# Tuning an antibody Fv against a YCII-related domain-containing protein

Our target was a YCII-related domain-containing protein from Solirubrobacterales: MPSFLFSFRAPRDYAPTADTRADWNGFFQGLSPHLEDIGNPIFSRQSVGETGGATVLGGYTLINAGSLEEARELAAGCPLVTRGGGVEIGEITPLSEMPGATRAGSQTTTA

We began with this antibody Fv, its VH and VL chains each numbered sequentially: VH: QVQLVQSGAEVKKPGSSVKVSCKASGYTFSNNVIHWVRQAPGQGLEWIGYIFPFFDATEYNQKFKDKATITADESTNTAYMELSSLRSEDTAVYYCARKHRGPWYWGQGTLVTVSS VL: DIQMTQSPSTLSASVGDRVTITCSASSSVFAVHWYQQKPGKAPKLLIYTTDKLASGVPARFSGSGSGTEFTLTISSLQPDDFATYYCHQDYNFRLTFGQGTKVEVK

Predicted structure:
Amino acid sequence: MPSFLFSFRAPRDYAPTADTRADWNGFFQGLSPHLEDIGNPIFSRQSVGETGGATVLGGYTLINAGSLEEARELAAGCPLVTRGGGVEIGEITPLSEMPGATRAGSQTTTA
Amino acid sequence: QVQLVQSGAEVKKPGSSVKVSCKASGYTFSNNVIHWVRQAPGQGLEWIGYIFPFFDATEYNQKFKDKATITADESTNTAYMELSSLRSEDTAVYYCARKHRGPWYWGQGTLVTVSS
Amino acid sequence: DIQMTQSPSTLSASVGDRVTITCSASSSVFAVHWYQQKPGKAPKLLIYTTDKLASGVPARFSGSGSGTEFTLTISSLQPDDFATYYCHQDYNFRLTFGQGTKVEVK
């Protein structure tokens, strides 16, 4: 089962409220069976190089899904989507599955 | 390593209340859901409700919404379930449980006995 | 809430038998989880997310299914496997359990 990173992109003026807490709980309820790691909010951040414009890193979640399209559909309920932010979705590639990856004496034969 | 350690067995009289604790370790407490489940003698498993401490969110099985109150203390990484107006049919083993990275982890259980 | 129904409620079997227990959901679920329970003990996780073997669980246990129909299989029943088995699902953070299947000595 593939794993996906949801990288939450918040608007710079985003402030949590009681209403946003309820929306976030509802979002995670919809993810419930897919959750690998609920993750954490991120409030303190710095950047090196070009990392974005109008939005900032606001948190992350790890999920399992059958495809990138399913992951996108699950992310659509994120509260940030209607509040000037969004979700950047990445399919996670384990290091053992990297193209051209070779490790002397450590390559698994359990395929 | 996820561990859930529950408070000890309780013997209670009808009409009283009991508060069962579930102390969590080996994971971040506030950003994870803790469930409560019961098993009456010779019976199956029944879900009571959950708490999501970070969002201060709770939901209950309708059967237990007027019986159980679930709370959490983030400073001690402990979830609580209080049962009110105890009756003999509330006699059961009460478990806390949570999912972590796929697998489910359960506390050892707390026997609550309600008898005259 | 999604209702989970196990079949059979009781199953008589001998050591070495292949045992199959089914769990049916009242509406589609992403996954189910399977537990073994012996008298006086907490439930022990066997299979999580439908088909993943929990740590320390023997390979004779396997799970399968999707949508509304799920199965737990014990390929060759051992003396330690006489117990009660439960399935559950966790959609919307709301747990529901099957009523249990008792596997007992024939």
């Amino acid at each position: 089962m593939p794993s996906f990173l949801f990288s939450f992109r918040a608007p710079r003026d985003y402030a949590p409220t009681a209403d946003t807490r309820a929306d976030w709980n509802g979002f995670f309820q919809g993810l419930s069976p897919h959750l690998e790691d609920i993750g954490n909010p991120i409030f303190s951040r710095q950047s090196v190089g070009e990392t974005g414009g109008a939005t900032v890193l606001g948190g992350y979640t790890l999920i399992n899904a059958g495809s990138l399209e399913e992951a996108r559909e699950l992310a659509a309920g994120c509260p940030l989507v209607t509040r000037g932010g969004g979700v950047e979705i990445g399919e996670i590639t384990p290091l053992s599955e990297m193209p051209g990856a070779t490790r002397a004496g450590s390559q698994t034969t359990t395929a | 390593q996820v561990q859930l350690v529950q408070s000890g067995a309780e013997v209670k009289k009808p009409g009283s209340s009991v508060k069962v604790s579930c102390k969590a370790s080996g994971y971040t407490f506030s950003n994870n859901v803790i469930h409560w489940v019961r098993q009456a003698p010779g019976q199956g498993l029944e879900w009571i409700g959950y708490i999501f401490p970070f969002f201060d969110a709770t939901e209950y099985n309708q059967k237990f919404k007027d019986k159980a109150t679930i709370t959490a203390d983030e400073s001690t990484n402990t979830a609580y379930m209080e049962l009110s107006s105890l009756r003999s049919e509330d006699t059961a083993v009460y478990y806390c449980a949570r999912k972590h990275r796929g697998p489910w982890y359960w506390g050892q259980g707390t026997l609550v006995t309600v008898s005259s | 809430d999604i209702q989970m129904t196990q079949s059979p409620s009781t199953l008589s079997a001998s050591v070495g038998d292949r045992v199959t227990i089914t769990c049916s959901a009242s509406s589609s679920v992403f996954a189910v989880h399977w537990y073994q329970q012996k008298p006086g003990k907490a439930p022990k996780l066997l299979i999580y997310t439908t088909d993943k073997l929990a740590s320390g669980v023997p390979a004779r246990f396997s799970g399968s299914g999707s949508g509304t129909e799920f199965t737990l299989t014990i390929s060759s029943l051992q003396p330690d496997d006489f117990a009660t088995y439960y399935c559950h699902q966790d959609y919307n953070f709301r747990l529901t359990f099957g009523q249990g299947t008792k596997v007992e000595v024939k």

All structures and binding effects here were computed, not measured, and would need confirming by experiment.

## 1. VL F93I

The first mutant was VL F93I, in CDR-L3. The phenylalanine lay against target Phe28, Gln29, Ser32 and Leu35, and its backbone hydrogen-bonded to Ser32. Predicted affinity diminished greatly versus the starting Fv, which remained our working design. No reliable bound arrangement emerged, suggesting that branched isoleucine could not replace a flat ring on this surface.

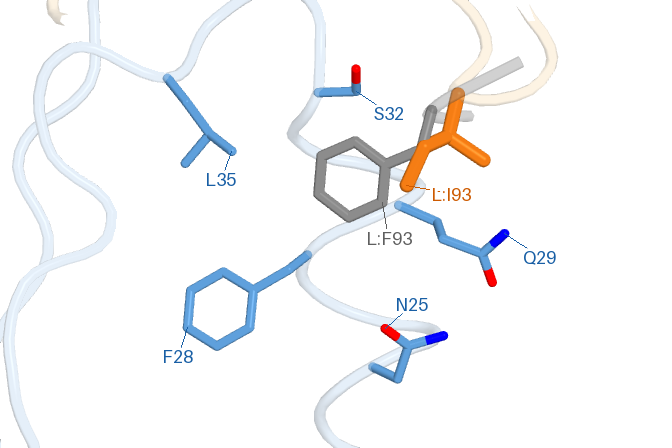
VL F93I overlaid on the earlier pose, with the old side chain gray, the new one orange, and target Phe28, Gln29, Ser32 and Leu35 blue. Throughout, dashed lines are the polar contacts of just the one model drawn; the text follows the consensus of the predictions, so the two can differ.

## 2. VH E59S + VL D90F + VL Y91D

In CDR-H2, VH Glu59 hydrogen-bonded to target Gln29. In CDR-L3, the VL Asp90 backbone bonded to target Ser32, and VL Tyr91 touched target Pro33. Applied to the working design, these mutations strongly disfavored modelled binding. VH Ser59 made no steady contact, and hydrogen bonds from VH Tyr50, VH Lys99 and VL Asn92 disappeared, although both new VL residues touched target Pro33. The thinner polar network probably contributed.

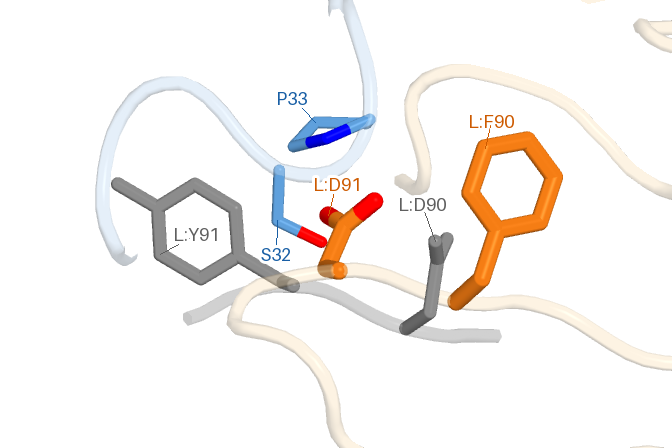
VL D90F + VL Y91D beside target Ser32 and Pro33.

## 3. VH P103E

Next came VH Pro103, in CDR-H3, which had no steady target contact. The computed call for P103E was that binding went up, and this became the working design. The glutamate made no steady contact either, while VL Phe30 gained one with target Ala65. Removing proline may have relaxed the loop, but the contacts offered no direct explanation.

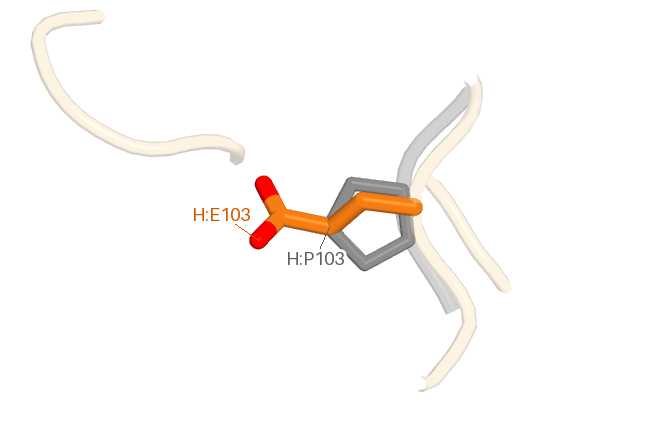
VH P103E, with no target residue near enough to draw.

## 4. VH F52T + VH F54L + VH R101Y

In CDR-H2, VH Phe52 touched target Phe28 and Ile38, while VH Phe54 met target Pro41 and bonded through its backbone to Arg21. VH Arg101, in CDR-H3, shared a backbone hydrogen bond with target Glu36. Binding-wise, the mutant was predicted to be severely impaired. Its placement was uncertain; lost aromatic surface was a plausible cause, though no mutation could be singled out.

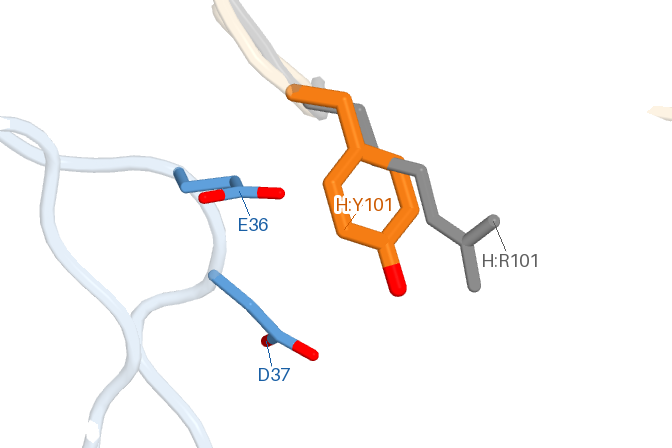
VH R101Y overlaid on the earlier pose, near target Glu36 and Asp37.

## 5. VH N31D + VH F55Y + VL D90F

VH Asn31, in CDR-H1, hydrogen-bonded to the backbone of target Gly39. VH Phe55, in CDR-H2, covered the target helix at Arg21, Trp24, Asn25 and Phe28, and VL Asp90 engaged target Ser32 and Pro33. The predicted effect on binding was highly detrimental. No dependable complex remained to inspect. VL D90F had now appeared in two poor mutants, making its bulk a suspect, though never in isolation.

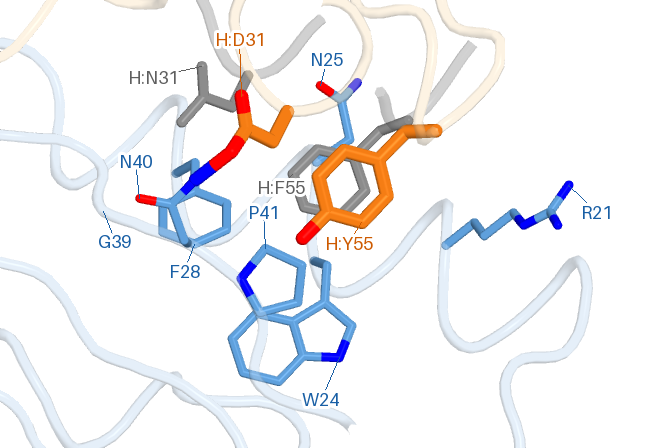
VH N31D + VH F55Y with target Arg21, Trp24, Asn25, Phe28 and Gly39.

## 6. VH F54H + VH R101Y + VH G102D

The backbones of VH Phe54 and VH Arg101 bonded to target Arg21 and Glu36, respectively, and VH Gly102, in CDR-H3, grazed target Leu35 and Glu36. Expected affinity fell far below that of the working design. The Fv could not be placed with confidence. One possibility was that the new aspartate was repelled by target Glu36 and Asp37.

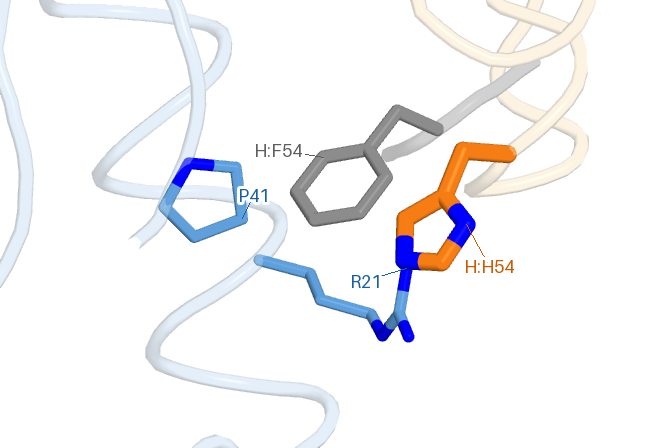
VH F54H overlaid on the earlier pose, near target Arg21 and Pro41.

## 7. VL D90E

Now VL Asp90 changed alone. It touched target Pro33 and bonded to Ser32 through its own backbone. Applied to the working design, D90E favored predicted binding, and it was carried forward. The glutamate side chain rested against target Ser32 and hydrogen-bonded to it, presumably thanks to its extra methylene. VH Lys99 switched a bond from the backbone of target Pro33 to that of Leu35, while VH Tyr50 and VH Ala57 let go of target Asn25.

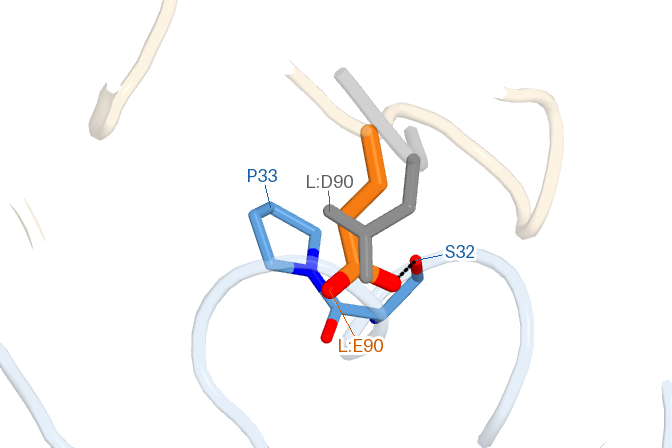
VL D90E beside target Ser32 and Pro33.

## 8. VH F52L + VH R101H + VL E90D

At this point VH Phe52 touched target Ile38, VH Arg101 paired backbones with target Glu36, and VL Glu90 bonded to target Ser32. The modelled call was that binding went sharply down. No trustworthy pose emerged. Undoing the glutamate probably cost something, but its share could not be separated from the VH mutations.

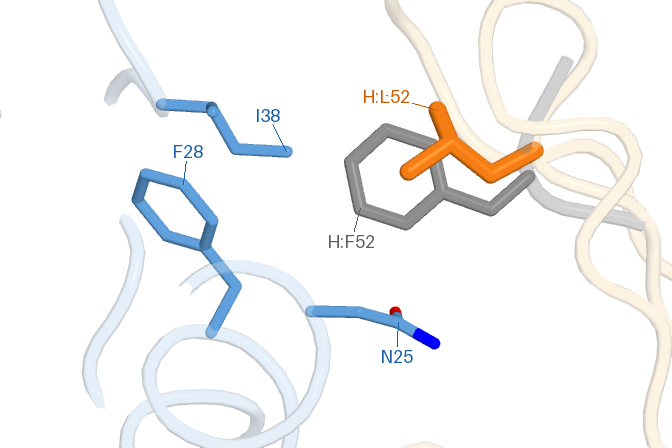
VH F52L overlaid on the earlier pose, near target Asn25, Phe28 and Ile38.

## 9. VH F52Y + VH K99Y + VL F30Q

VH Phe52 met target Ile38, and VH Lys99, in CDR-H3, bonded to the target backbone at Ser32 and Leu35. VL Phe30, in CDR-L1, spanned target Met1, Pro33, His34, Asn64 and Ala65. In predicted binding, this mutant was badly impaired. VH Tyr52 added contact with target Phe28, but VH Tyr99 lost the Ser32 bond, and VL Gln30 kept only target Pro33 and His34. Those losses apparently outweighed the gains around CDR-H2.

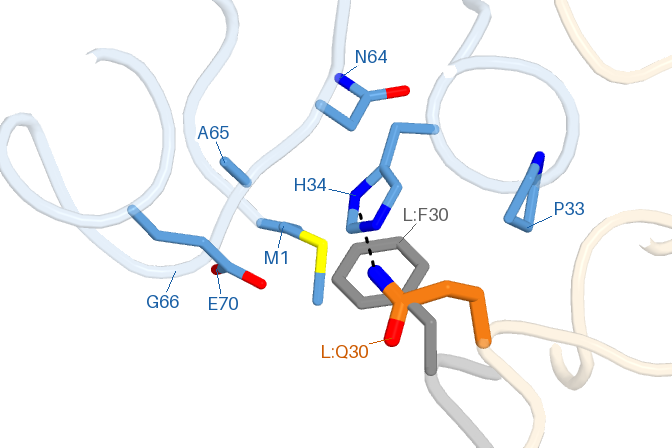
VL F30Q with target Met1, Pro33, His34, Asn64 and Ala65.

## 10. VH F55L

Recall that VH Phe55 lay across target Arg21, Trp24, Asn25 and Phe28. The computed effect of F55L on binding was about neutral, so phenylalanine stayed. Leucine reached the same residues, with some contacts reshuffled elsewhere. A sizeable hydrophobic side chain seemed sufficient here, even without a ring.

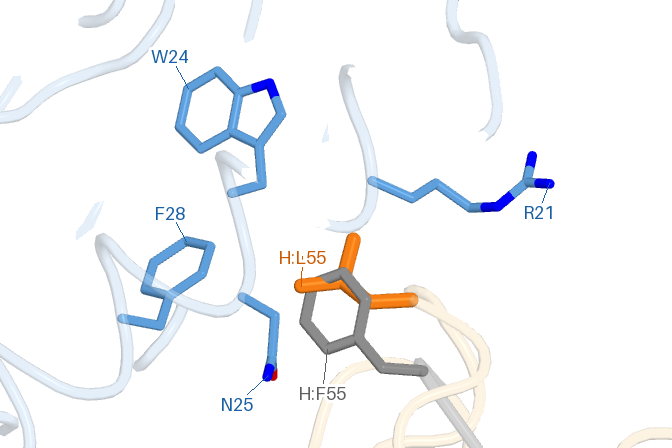
VH F55L against target Arg21, Trp24, Asn25 and Phe28.

## 11. VH F54Y

Its neighbor, VH Phe54, hydrogen-bonded to target Arg21. With F54Y, predicted affinity was roughly retained, and the working design stood. Tyrosine kept that bond, which came from the binder's backbone and so probably had little use for an added hydroxyl.

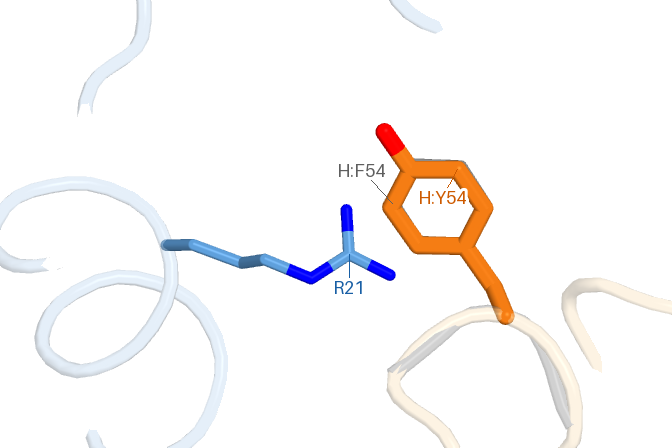
VH F54Y beside target Arg21.

## 12. VH F52V

Then VH Phe52, resting on target Ile38, was mutated by itself. Applied to the working design, F52V heavily disfavored computed binding. Valine only brushed target Asn25, and across the interface VL Phe30 lost target Asn64 and Ala65. Valine was probably too short to reach Ile38, and new contacts from nearby VH residues did not appear to compensate.

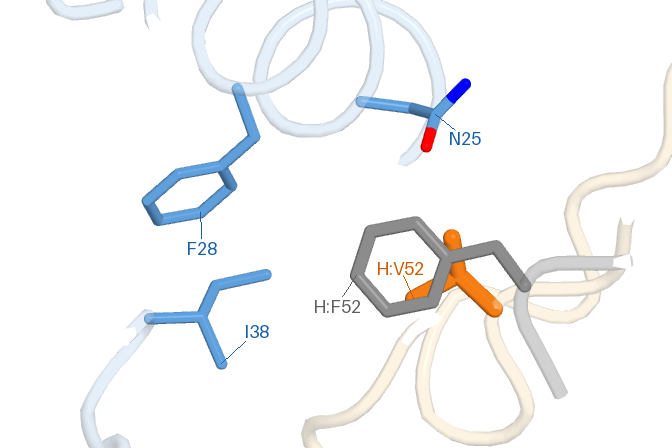
VH F52V with target Asn25, Phe28 and Ile38.

## 13. VH F54Y + VH R101L + VL T49L

VH Phe54 and VH Arg101 made their backbone bonds to target Arg21 and Glu36, while VL Thr49, in CDR-L2, had no steady contact. The call here was that predicted binding rose, and all three mutations entered the working design. Both bonds persisted, and VL Leu49 lightly touched target Pro33 and Asn64. Since F54Y alone had been about neutral, one or both leucines may have helped, but the contacts said little about why.

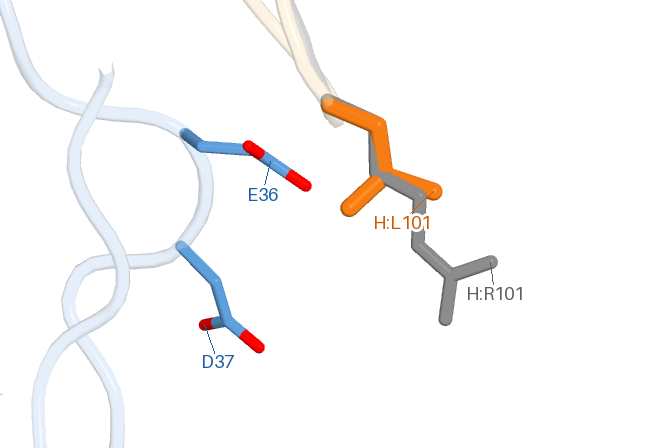
VH R101L beside target Glu36 and Asp37.

## 14. VH F55S

VH Phe55 still covered target Arg21, Trp24, Asn25 and Phe28. Binding-wise, the F55S mutant was modelled as impaired. Serine touched target Arg21 and hydrogen-bonded to Asn25 but lost Trp24 and Phe28, and VH Tyr50 lost its bond to target Gln29. A polar contact apparently could not replace the hydrophobic cover that leucine had preserved.

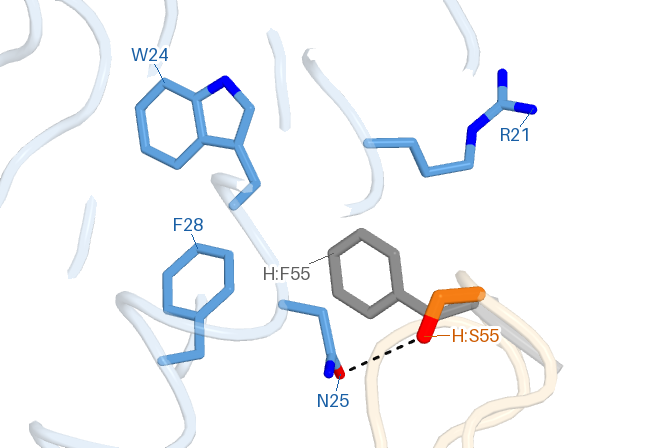
VH F55S against target Arg21, Trp24, Asn25 and Phe28.

## 15. VH Y50D + VH K99N + VL F93S

VH Tyr50, in CDR-H2, bonded to target Gln29, and VH Lys99 to the target backbone at Ser32 and Leu35. VL Phe93 lay against those same residues and target Phe28. The expected effect on binding was severely detrimental. No convincing complex was found, perhaps because all three replacements shortened side chains serving one patch.

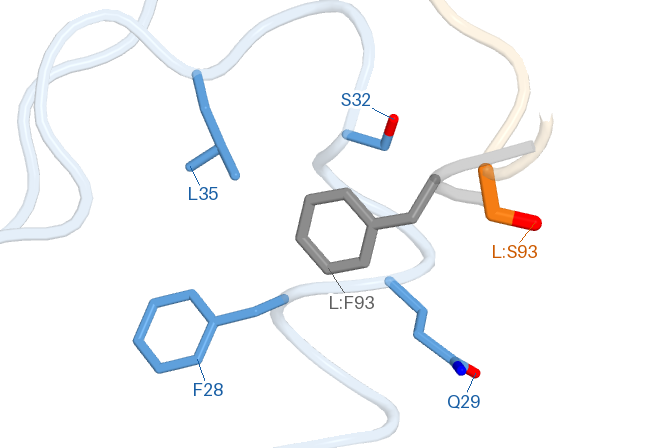
VL F93S overlaid on the earlier pose, near target Phe28, Gln29, Ser32 and Leu35.

## 16. VL E90S

VL Glu90 hydrogen-bonded to target Ser32 and also touched Pro33. With E90S, predicted affinity diminished steeply versus the working design. The binding geometry was unresolved, but serine plausibly lacked both the reach of glutamate and the charge that aspartate had also supplied.

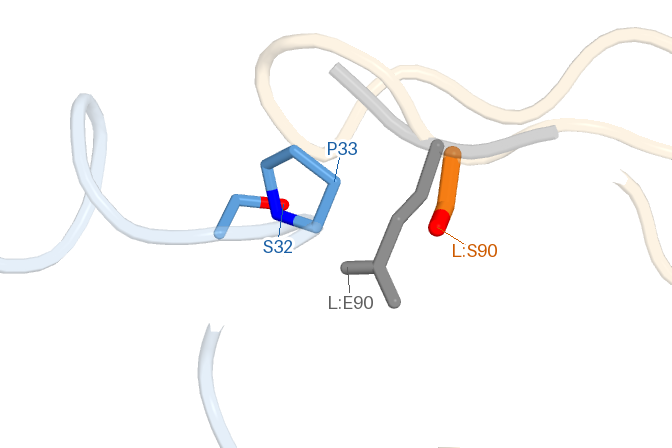
VL E90S overlaid on the earlier pose, near target Ser32 and Pro33.

## 17. VH Y54H + VH F55N + VL F30M

The VH Tyr54 backbone bonded to target Arg21, VH Phe55 covered that helix, and VL Phe30 spanned the patch around target Pro33. Applied together, these mutations strongly disfavored predicted binding. The Fv shifted: neither new VH residue held a steady contact, VL Met30 met target Leu74, and CDR-H1 formed new hydrogen bonds. Losing hydrophobic anchors on both chains may have let it slide.

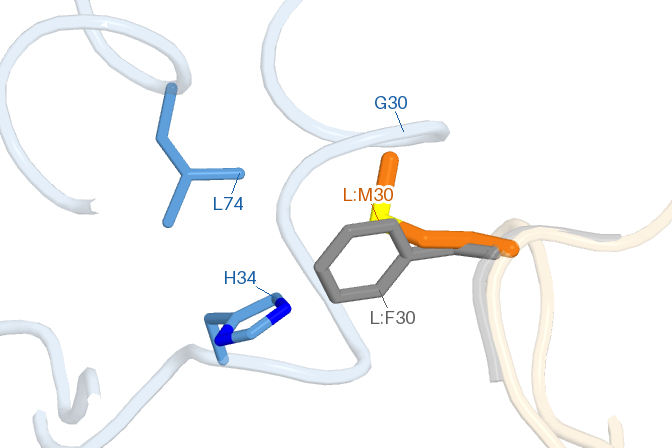
VL F30M with the old binder overlaid on the new pose, near target Gly30, His34 and Leu74.

## 18. VL F93S

Here VL Phe93, seated against target Phe28, Gln29, Ser32 and Leu35, changed alone. The computed call for F93S was that binding went far down. No credible pose emerged, as with isoleucine, which suggested that this site needed the broad ring itself.

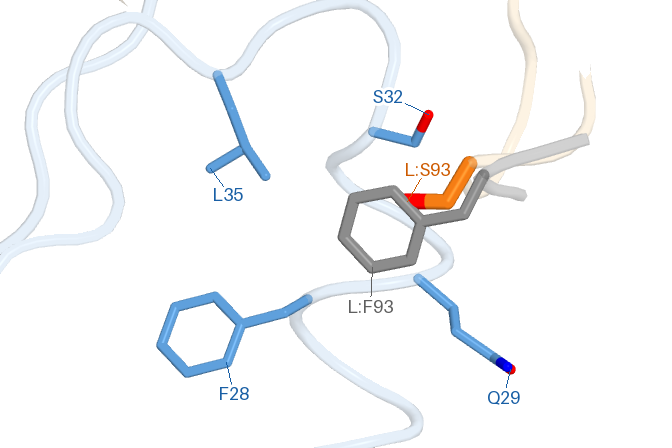
VL F93S alone, overlaid on the earlier pose beside target Phe28, Gln29, Ser32 and Leu35.

## What the predictions favored

The best design was mutant 13, carrying VH F54Y + R101L + P103E and VL T49L + D90E. It had a confidently modelled interface and was predicted to bind far better than the start.

Its sequence was: VH: QVQLVQSGAEVKKPGSSVKVSCKASGYTFSNNVIHWVRQAPGQGLEWIGYIFPYFDATEYNQKFKDKATITADESTNTAYMELSSLRSEDTAVYYCARKHLGEWYWGQGTLVTVSS VL: DIQMTQSPSTLSASVGDRVTITCSASSSVFAVHWYQQKPGKAPKLLIYLTDKLASGVPARFSGSGSGTEFTLTISSLQPDDFATYYCHQEYNFRLTFGQGTKVEVK

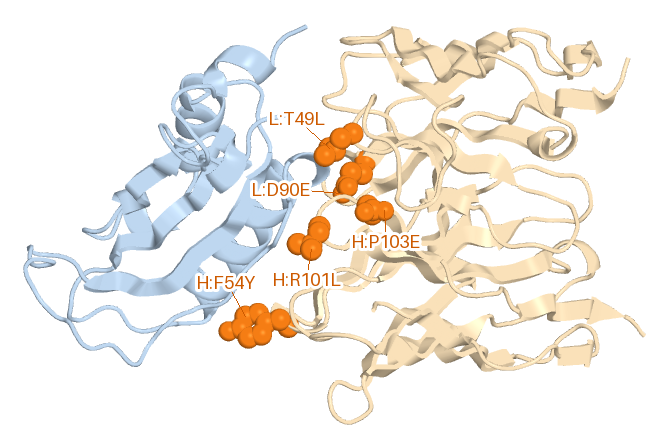
The final complex, with the target pale blue, the binder pale orange and side chains differing from the start as orange spheres.

So what did this target want? The predictions favored aromatic rings at VL 93, against target Phe28 and Leu35, and at VH 52, against target Ile38. At VH 55, either phenylalanine or leucine served to cover the target helix. VL Phe30 also made broad contact, though it was never mutated alone.

Among polar residues, they favored glutamate at VL 90, long enough to reach target Ser32. The best design also kept VH Tyr50 and VH Glu59 bonded to target Gln29, and VH Asn31 and VH Lys99 bonded to the target backbone. There was room for change where side chains did little gripping: glutamate at VH 103 and, as a set, tyrosine at VH 54 with leucines at VH 101 and VL 49.

Above all, the predictions argued against shrinking VH 52 or VL 93, even to another hydrophobic residue, and against a small polar side chain at VH 55 or VL 90.